# Fitting a Nanobody to a Strand and Helix Surface of SecB

A site made of a strand edge beside helices poses a mixed chemical problem. The strand offers backbone groups for hydrogen bonding, while the helices present nonpolar side chains interspersed with charged ones, and a binder has to meet them all from a single orientation. Here the site belonged to SecB, a bacterial protein-export chaperone, and the binder was a nanobody. Every structure and binding outcome described below was computed, not measured.

Target sequence: MAAGDPTGAPGVNSPGARIQVERIYLKDLSFESPQAPDVFRGEWKPDVQLDINTRANRLDGSRFEVVLTATLSARLDAVGGGEPRTGLIVEVQQAGVFLVEGVEGAPLQQILAMACPDILFPYVRETVDNIVVKGTFPPFMLAPVDFAALYREALRRHETMAGEKEN

Starting nanobody: QVQLQESGGGLVQAGGSLRLSCAASGSIGITISTGWYRQAPGKLRELVAAIIFNLPPDYADSVKGRFTISRDNAKNTVYLQMNSLKAEDTAVYYCNALVSYNGEIEDYWGQGTQVTVSS

A model of the two together, with the target as the first chain:
């Protein structure tokens, strides 16, 4: 099922809402390989972690910039029992300009916080894998993210976490 | 592993104000939600305010219009501005975060900060 909509158009079930992608672009990219070149002498078995944040800014009228920032870090076991070491860090700021018409208020905010990042995330996945290969590391092949599903689960978790005793 | 550290609690007279802060460190995974809970002695823990992604905050009815949650992403810090405090607001306040790792969601909590409202 494409993008969570039986008609094949995500977010289109909101009456009157229309999303057009005007432009998608890489806004910022950083890559650090702080253990190079010694890291290439051993096995590459990192603990890989991904942190994602979004922001949205109205540009004019119905046009918005949405920026999806992803930080991926690969941590290695310590050599000789010390602290874990950073094998690499990648930060991607993937942005798009979106024309969002027919909505205001809460429905608009939901589109900017969920539908727009859903559109941007495949670009982040590709960029991360591309850049790590330039460092001669294997691609991570990041899992897809469903922002709407995570939102619904967060609501459920807040309902169940209310009422729990401390400890 | 995410670590959350609260600050800003204390003793205040009814009608007064406090601002709580929660700094997050050791960030890993996708941060879905950040927020504040509170628990008074002998009572169940309740949600006070939460921000899910970049959506407008959600508040408990008992604090609407008096409390404001905000977030500074550059400092990885969440704030709770508490105005017009009442004796009923006395509780330990806990910072909370929901974080997704590869589809698994974990909840993280600070150690709590005491807020005491005297009449």
């Amino acid at each position: 099922m494409a993008a969570g909509d039986p008609t094949g158009a995500p977010g289109v079930n909101s009456p009157g809402a229309r999303i057009q992608v005007e432009r998608i672009y890489l806004k910022d990219l950083s890559f650090e390989s702080p253990q190079a070149p010694d890291v290439f002498r051993g096995e590459w078995k990192p603990d890989v972690q991904l942190d994602i944040n979004t922001r949205a800014n109205r540009l004019d009228g119905s046009r918005f910039e949405v920026v999806l920032t992803a930080t991926l870090s690969a941590r290695l076991d310590a050599v000789g029992g010390g602290e874990p070491r950073t094998g690499l860090i990648v930060e991607v700021q993937q942005a798009g300009v979106f024309l969002v018409e027919g909505v205001e208020g809460a429905p608009l905010q939901q589109i900017l916080a969920m539908a727009c990042p859903d559109i941007l995330f495949p670009y982040v996945r590709e960029t991360v894998d591309n850049i790590v290969v330039k460092g001669t590391f294997p691609p991570f092949m990041l899992a897809p993210v469903d922002f709407a599903a995570l939102y619904r689960e967060a609501l459920r978790r807040h309902e169940t976490m209310a009422g729990e005793k401390e400890n | 592993q995410v670590q959350l550290q609260e600050s800003g609690g204390g003793l205040v007279q009814a009608g007064g104000s406090l601002r709580l802060s929660c700094a997050a460190s050791g960030s890993i995974g996708i941060t879905i939600s950040t927020g504040w809970y509170r628990q008074a002695p002998g009572k169940l823990r309740e949600l006070v305010a939460a921000i899910i992604f970049n959506l407008p905050p959600d508040y408990a009815d008992s604090v609407k219009g008096r409390f404001t949650i905000s977030r500074d992403n550059a400092k990885n810090t969440v704030y709770l501005q508490m105005n017009s405090l009442k004796a009923e607001d006395t509780a330990v306040y806990y910072c909370n975060a929901l974080v997704s790792y590869n589809g698994e969601i974990e909840d993280y909590w600070g150690q709590g900060t005491q807020v005491t409202v005297s009449s």

Residues are numbered sequentially along each chain, without an antibody numbering scheme, and all mutations are in the nanobody. In the starting model, CDR1 met the strand at SecB L50, CDR2 lay against a nonpolar patch around SecB Y151, and CDR3 and the framework covered SecB R157, H158 and M161.

## CDR2 and CDR3 against the helices

The first design, I52L+F53M+L98Y, was predicted to bind better than the start and became the working design. L52 kept SecB A154 and L155 and exchanged Y151 for H158, while M53 kept SecB L150 and Y151 and exchanged F147 for A154. Where leucine had only rested against the helix, Y98 hydrogen-bonded to SecB E153 and R156. The nanobody also shifted, pairing its G29 and T31 backbones with SecB I52. Either the polar tyrosine or the new strand pairing may have helped.

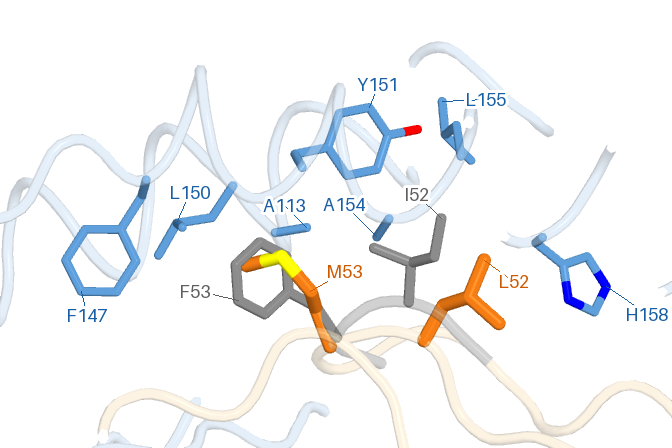
F53M and I52L are shown near SecB L150, Y151, A154 and L155, with old side chains gray, new ones orange and target residues blue. Dashes in these pictures mark polar contacts in a single prediction; the text follows the consensus of the predictions, so the two can differ.

With L55V+P56V+S100N, predicted binding was essentially unchanged. Position 55 moved from SecB Q109 and Y151 to T54, A56, L112 and A113, and V56 sat closer to SecB Q109 than proline had. N100, like serine, only grazed SecB L150. Losses at nanobody L52 and N54 may have offset the gains, and the mutations were not kept.

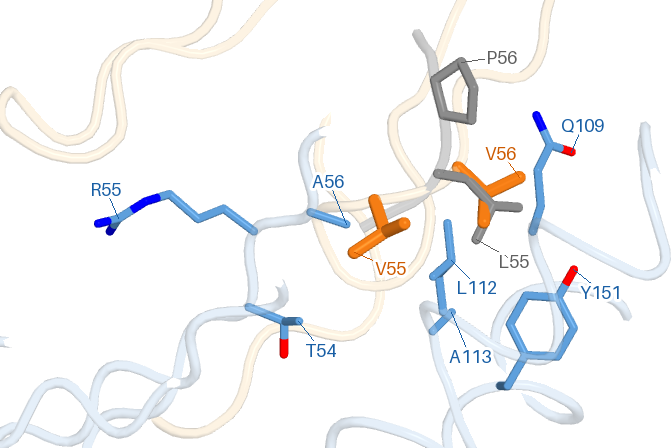
L55V and P56V are shown with SecB T54, A56, Q109, L112 and A113.

## The strand edge and the helix around SecB H158

Computed binding went down sharply with G29R+S33K+D58E+S100D. In the working design, the G29 backbone bonded to SecB D51 and I52, D58 bonded to SecB H158, and the two serines made only marginal contact. The mutant could not be placed reliably, so its contacts were unknown. Arginine may have been hard to fit where glycine approached the strand.

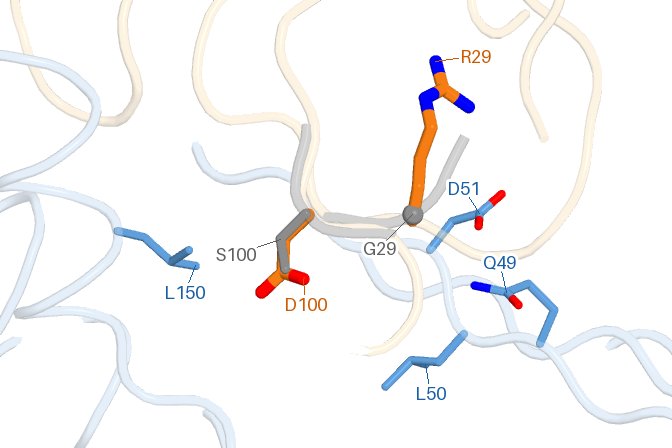
G29R and S100D are overlaid on the earlier pose beside SecB Q49, L50, D51 and L150.

D58E+D107F was predicted to bind much worse. Phenylalanine could not reproduce the salt bridge from D107 to SecB R157, and the longer glutamate may have disturbed the hydrogen bond to SecB H158. No dependable model of the complex emerged to distinguish these explanations.

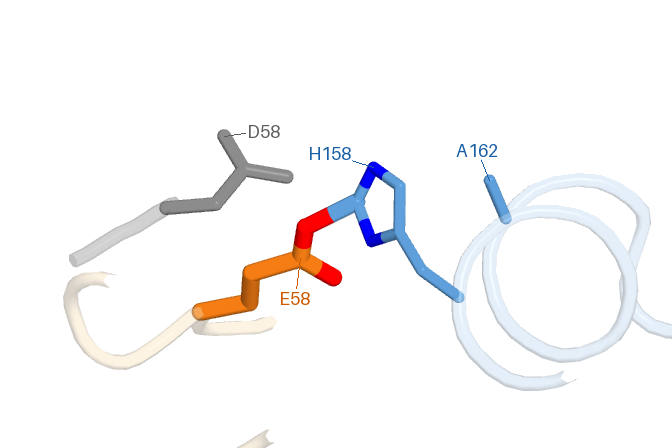
D58E is shown with SecB H158 and A162.

For I32W+D58H, predicted affinity decreased greatly, and the binding orientation was again uncertain. I32 had fitted against SecB L150, E153 and A154, where an indole ring was plausibly too large. The simultaneous change opposite SecB H158 could also have contributed.

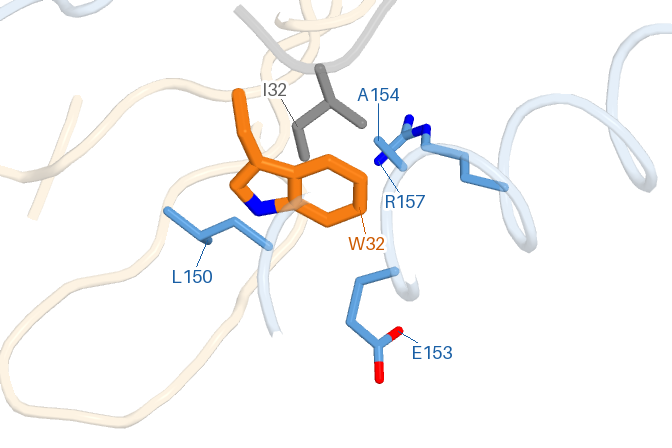
I32W is shown among SecB L150, E153, A154 and R157.

S100G+Y101S made predicted binding far weaker and yielded no trustworthy arrangement of the two proteins. Y101 had leaned on SecB Q49, whereas S100 had scarcely reached SecB L150. These modest contacts did not explain so large a loss, although glycine might have loosened CDR3.

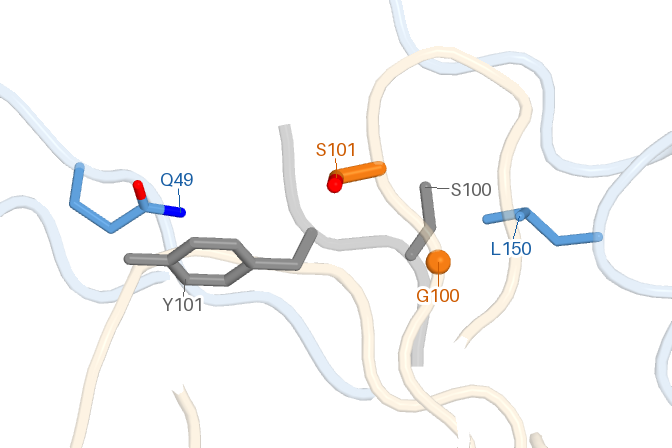
Y101S and S100G are overlaid on the earlier pose near SecB Q49 and L150.

Predicted binding was greatly reduced by S27E+S33T. S27 had touched SecB Q49 and hydrogen-bonded to SecB D51, but E27 found no lasting partner, perhaps because that aspartate repelled it. Position 33 exchanged a faint contact with SecB R157 for a firmer one with A154. The nanobody moved, and its G29 and T31 lost their backbone pairing with SecB I52.

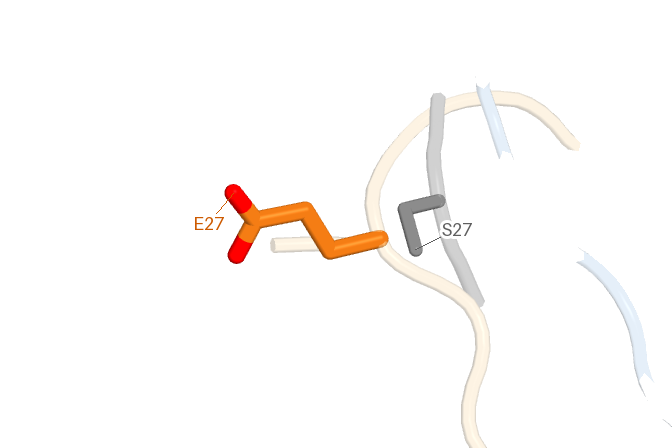
S27E is shown with the old binder overlaid on the new pose and no target residue near enough to draw.

The design I28L+N54G was also predicted to bind far worse. L28 lost the backbone hydrogen bond to SecB D51. N54 had nestled against SecB T54, R55, A56 and A113 and bonded to the SecB L112 backbone, whereas glycine only brushed the surface. As in the preceding design, the nanobody shifted and CDR1 came unpaired from SecB I52, suggesting that this pairing mattered.

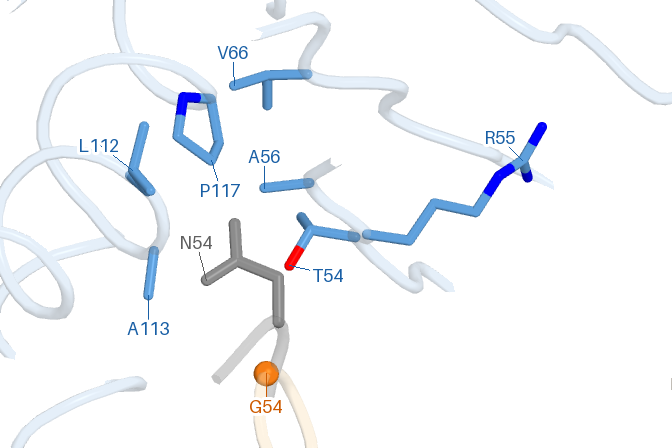
N54G is shown with SecB T54, R55, A56, L112 and A113.

With G29L+S33Y+L52M, computed binding went down steeply, and no reliable pose was found. Bulky residues replaced the glycine at the strand and the serine near SecB R157, while methionine replaced a leucine seated on SecB A154, L155 and H158. Crowding was a reasonable inference, though its location was unclear. The working design still carried only I52L+F53M+L98Y.

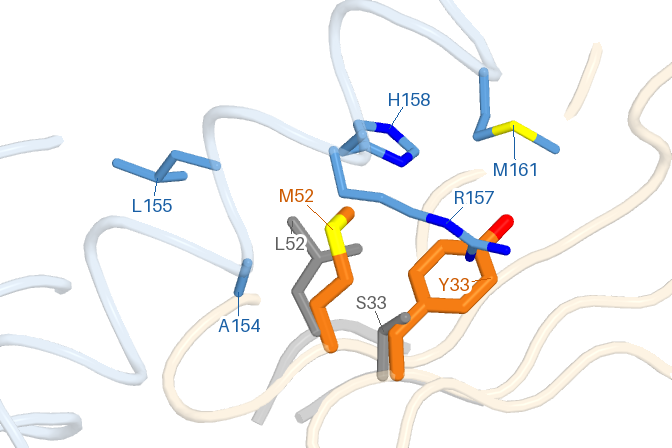
L52M and S33Y are overlaid on the earlier pose with SecB A154, L155, R157 and H158.

## The two ends of the strand

Predicted affinity increased with P56V+D58K+Y101R+N102R. N102 had hardly reached SecB Q49, but R102 formed a salt bridge with SecB D47. V56 settled against SecB Q109, K58 touched SecB H158 without the former hydrogen bond, and R101 had less contact with SecB Q49 than tyrosine had. The pose shifted, costing T31 its strand pairing. The new charge pair was a plausible source of the gain, though it was never tested alone. All four mutations were carried forward.

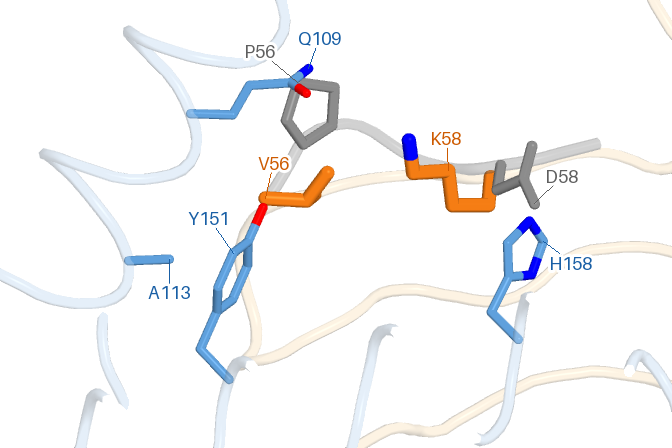
P56V and D58K are shown near SecB Q109, Y151 and H158, with the old binder overlaid on the new pose.

N54G+L55V gave stronger predicted binding and joined the working design. Glycine gave up a hydrogen bond to the SecB T54 backbone, while valine retained the contacts of leucine with SecB T54, R55, A56, L112 and A113. Elsewhere, T31 paired again with SecB I52, and L52 regained SecB L155. A more compact CDR2 may have let the nanobody seat more fully. Each mutation had appeared earlier in a design that brought no gain, a reminder that a combination's outcome need not apply to each member.

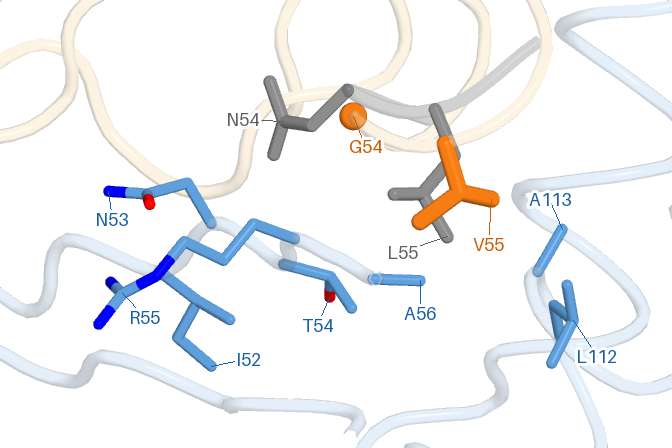
L55V and N54G are shown beside SecB T54, R55, A56, L112 and A113.

## The charged helix face and the nonpolar patch

Y98H+R102T+D107E was predicted to bind much worse than this working design. H98 still touched SecB R157 but lacked the hydrogen bonds of tyrosine to SecB E153 and R156. T102 lost the salt bridge to SecB D47, and E107 lost the one to SecB R157 despite keeping its charge. Side-chain reach therefore seemed to matter along with polarity.

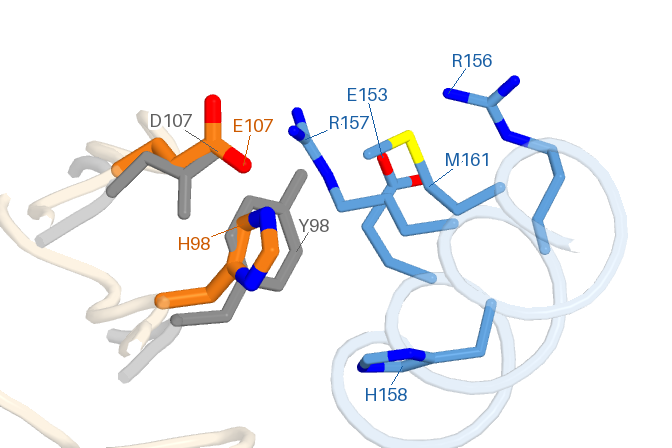
Y98H and D107E are shown with SecB E153, R156, R157 and M161.

For A50T+G54E+V55E, predicted binding was far weaker, and the complex could not be modelled with confidence. A50 and G54 had made only glancing contacts, but V55 had occupied the largely nonpolar space by SecB A56, L112 and A113. Burying a carboxylate there would probably have been costly, especially with another beside it.

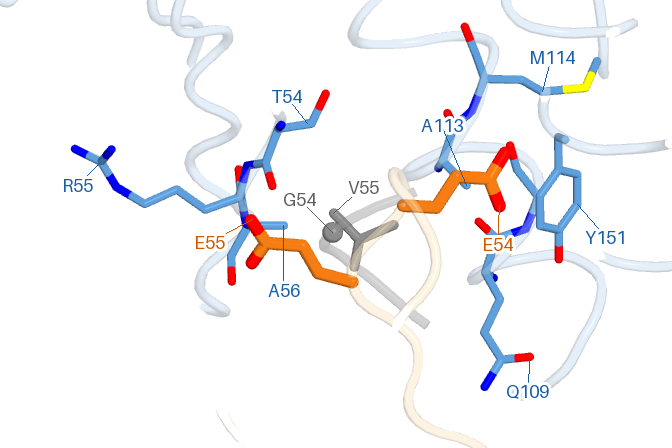
V55E and G54E are overlaid on the earlier pose near SecB T54, R55, A56 and A113.

A large decrease in predicted affinity followed I30V+A50I+Y98K. V30 kept SecB I52 but traded SecB V145 for L150, and I50 pressed more fully on SecB H158. K98 did not recreate the hydrogen bonds of tyrosine, even though its charge complemented SecB E153. The nanobody also shifted, breaking the bonds from its I28 and G29 backbones to SecB D51, so the loss could have arisen at the helix or the strand.

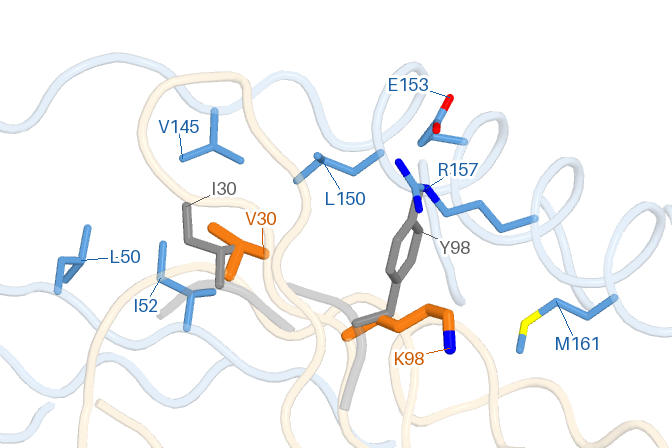
I30V and Y98K are shown with SecB I52, V145, L150, E153 and R157.

With S33Q+M53Y+V56H+P57Y, computed binding went down markedly. Q33 gained a hydrogen bond to SecB R157, Y53 and H56 bonded to SecB Q109, and position 57 remained out of contact. However, position 53 left SecB A113 and L150, and L52 came away from SecB A154 and L155. The new polar contacts apparently did not repay the lost nonpolar burial.

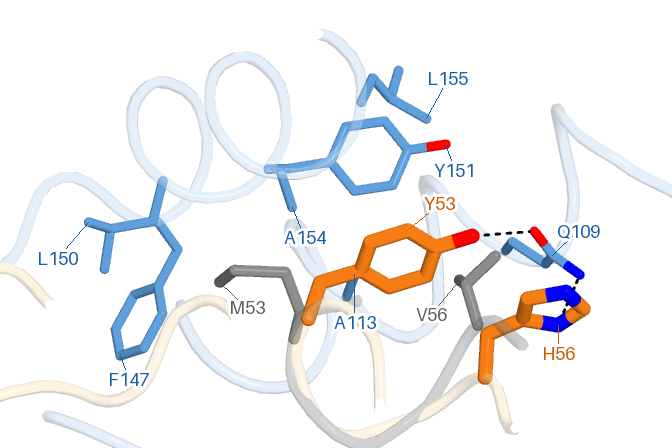
M53Y and V56H are shown among SecB Q109, A113, L150, Y151 and A154.

S27W+I30L+K58I+Y59V left predicted binding about the same and was not adopted. W27 stayed against SecB Q49 and bonded to the SecB L50 backbone in place of D51. L30 kept SecB I52 and V145 and added L150. I58 reached SecB H158, which lysine had by then left, while position 59 still had no partner. These positions seemed tolerant, although opposing effects could have cancelled.

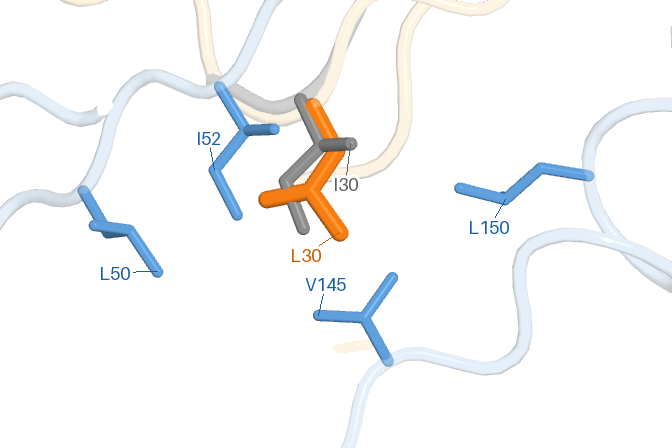
I30L is shown with SecB L50, I52, V145 and L150.

Predicted binding was much reduced with L52W+V55H+N96D. W52 lost SecB A154. H55 bonded to the SecB A113 backbone but withdrew from the target's T54, R55 and A56, and neighbouring M53 lost SecB A113 and Y151. D96 turned a hydrogen bond with SecB R157 into a salt bridge, which apparently could not compensate for the disturbed fit of CDR2.

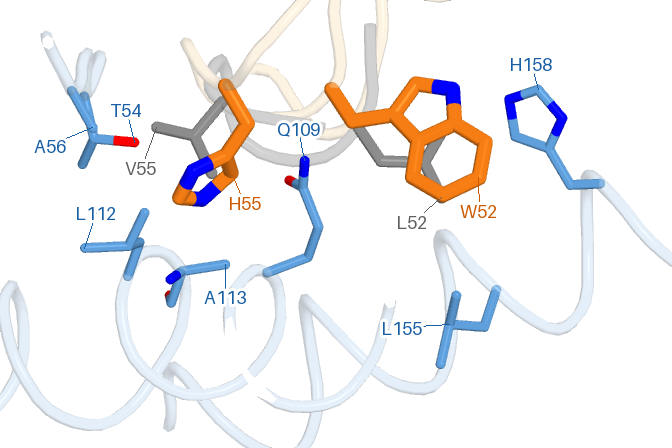
V55H and L52W are shown with SecB T54, A56, L112, A113, L155 and H158.

## The interface as a whole

The best design carried I52L+F53M+N54G+L55V+P56V+D58K+L98Y+Y101R+N102R. It was predicted to bind far better than the start, and its interface was modelled with confidence.

Final nanobody: QVQLQESGGGLVQAGGSLRLSCAASGSIGITISTGWYRQAPGKLRELVAAILMGVVPKYADSVKGRFTISRDNAKNTVYLQMNSLKAEDTAVYYCNAYVSRRGEIEDYWGQGTQVTVSS

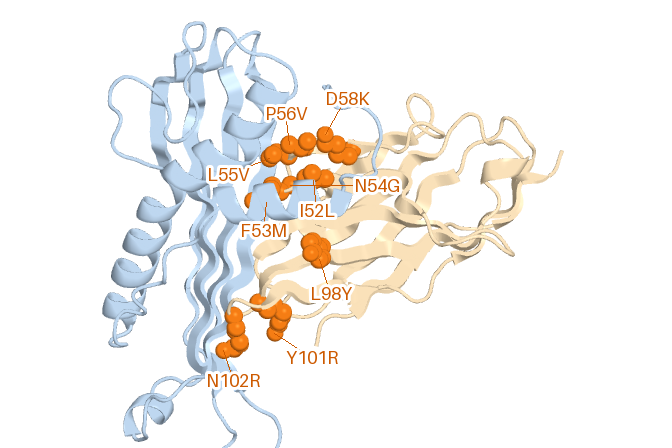
The final complex is shown with SecB pale blue, the nanobody pale orange and the side chains that differ from the start as orange spheres.

Because mutations always came in groups, the preferences of single positions remain inferences. Along the strand, the predictions favored a CDR1 whose backbone at positions 28 to 31 bonded to SecB D51 and I52, with glycine at 29 and aliphatic residues at 30 and 32. In CDR2 they favored moderately sized nonpolar side chains: L52 and M53 on the helices, V55 between strand and helix, and V56 alongside, with glycine accommodated at 54. In CDR3 they favored polar groups of suitable reach, namely Y98 for SecB E153 and R156, R102 for SecB D47, and D107 for SecB R157.

The predictions disfavored designs that enlarged nanobody positions 29, 32 or 33, put acidic residues at 27, 54 or 55, or introduced rings at 52 or 55. Above all, extra hydrogen bonds or salt bridges did not improve predicted binding in designs that also lost the close nonpolar fit of CDR2 or unpaired CDR1 from SecB I52.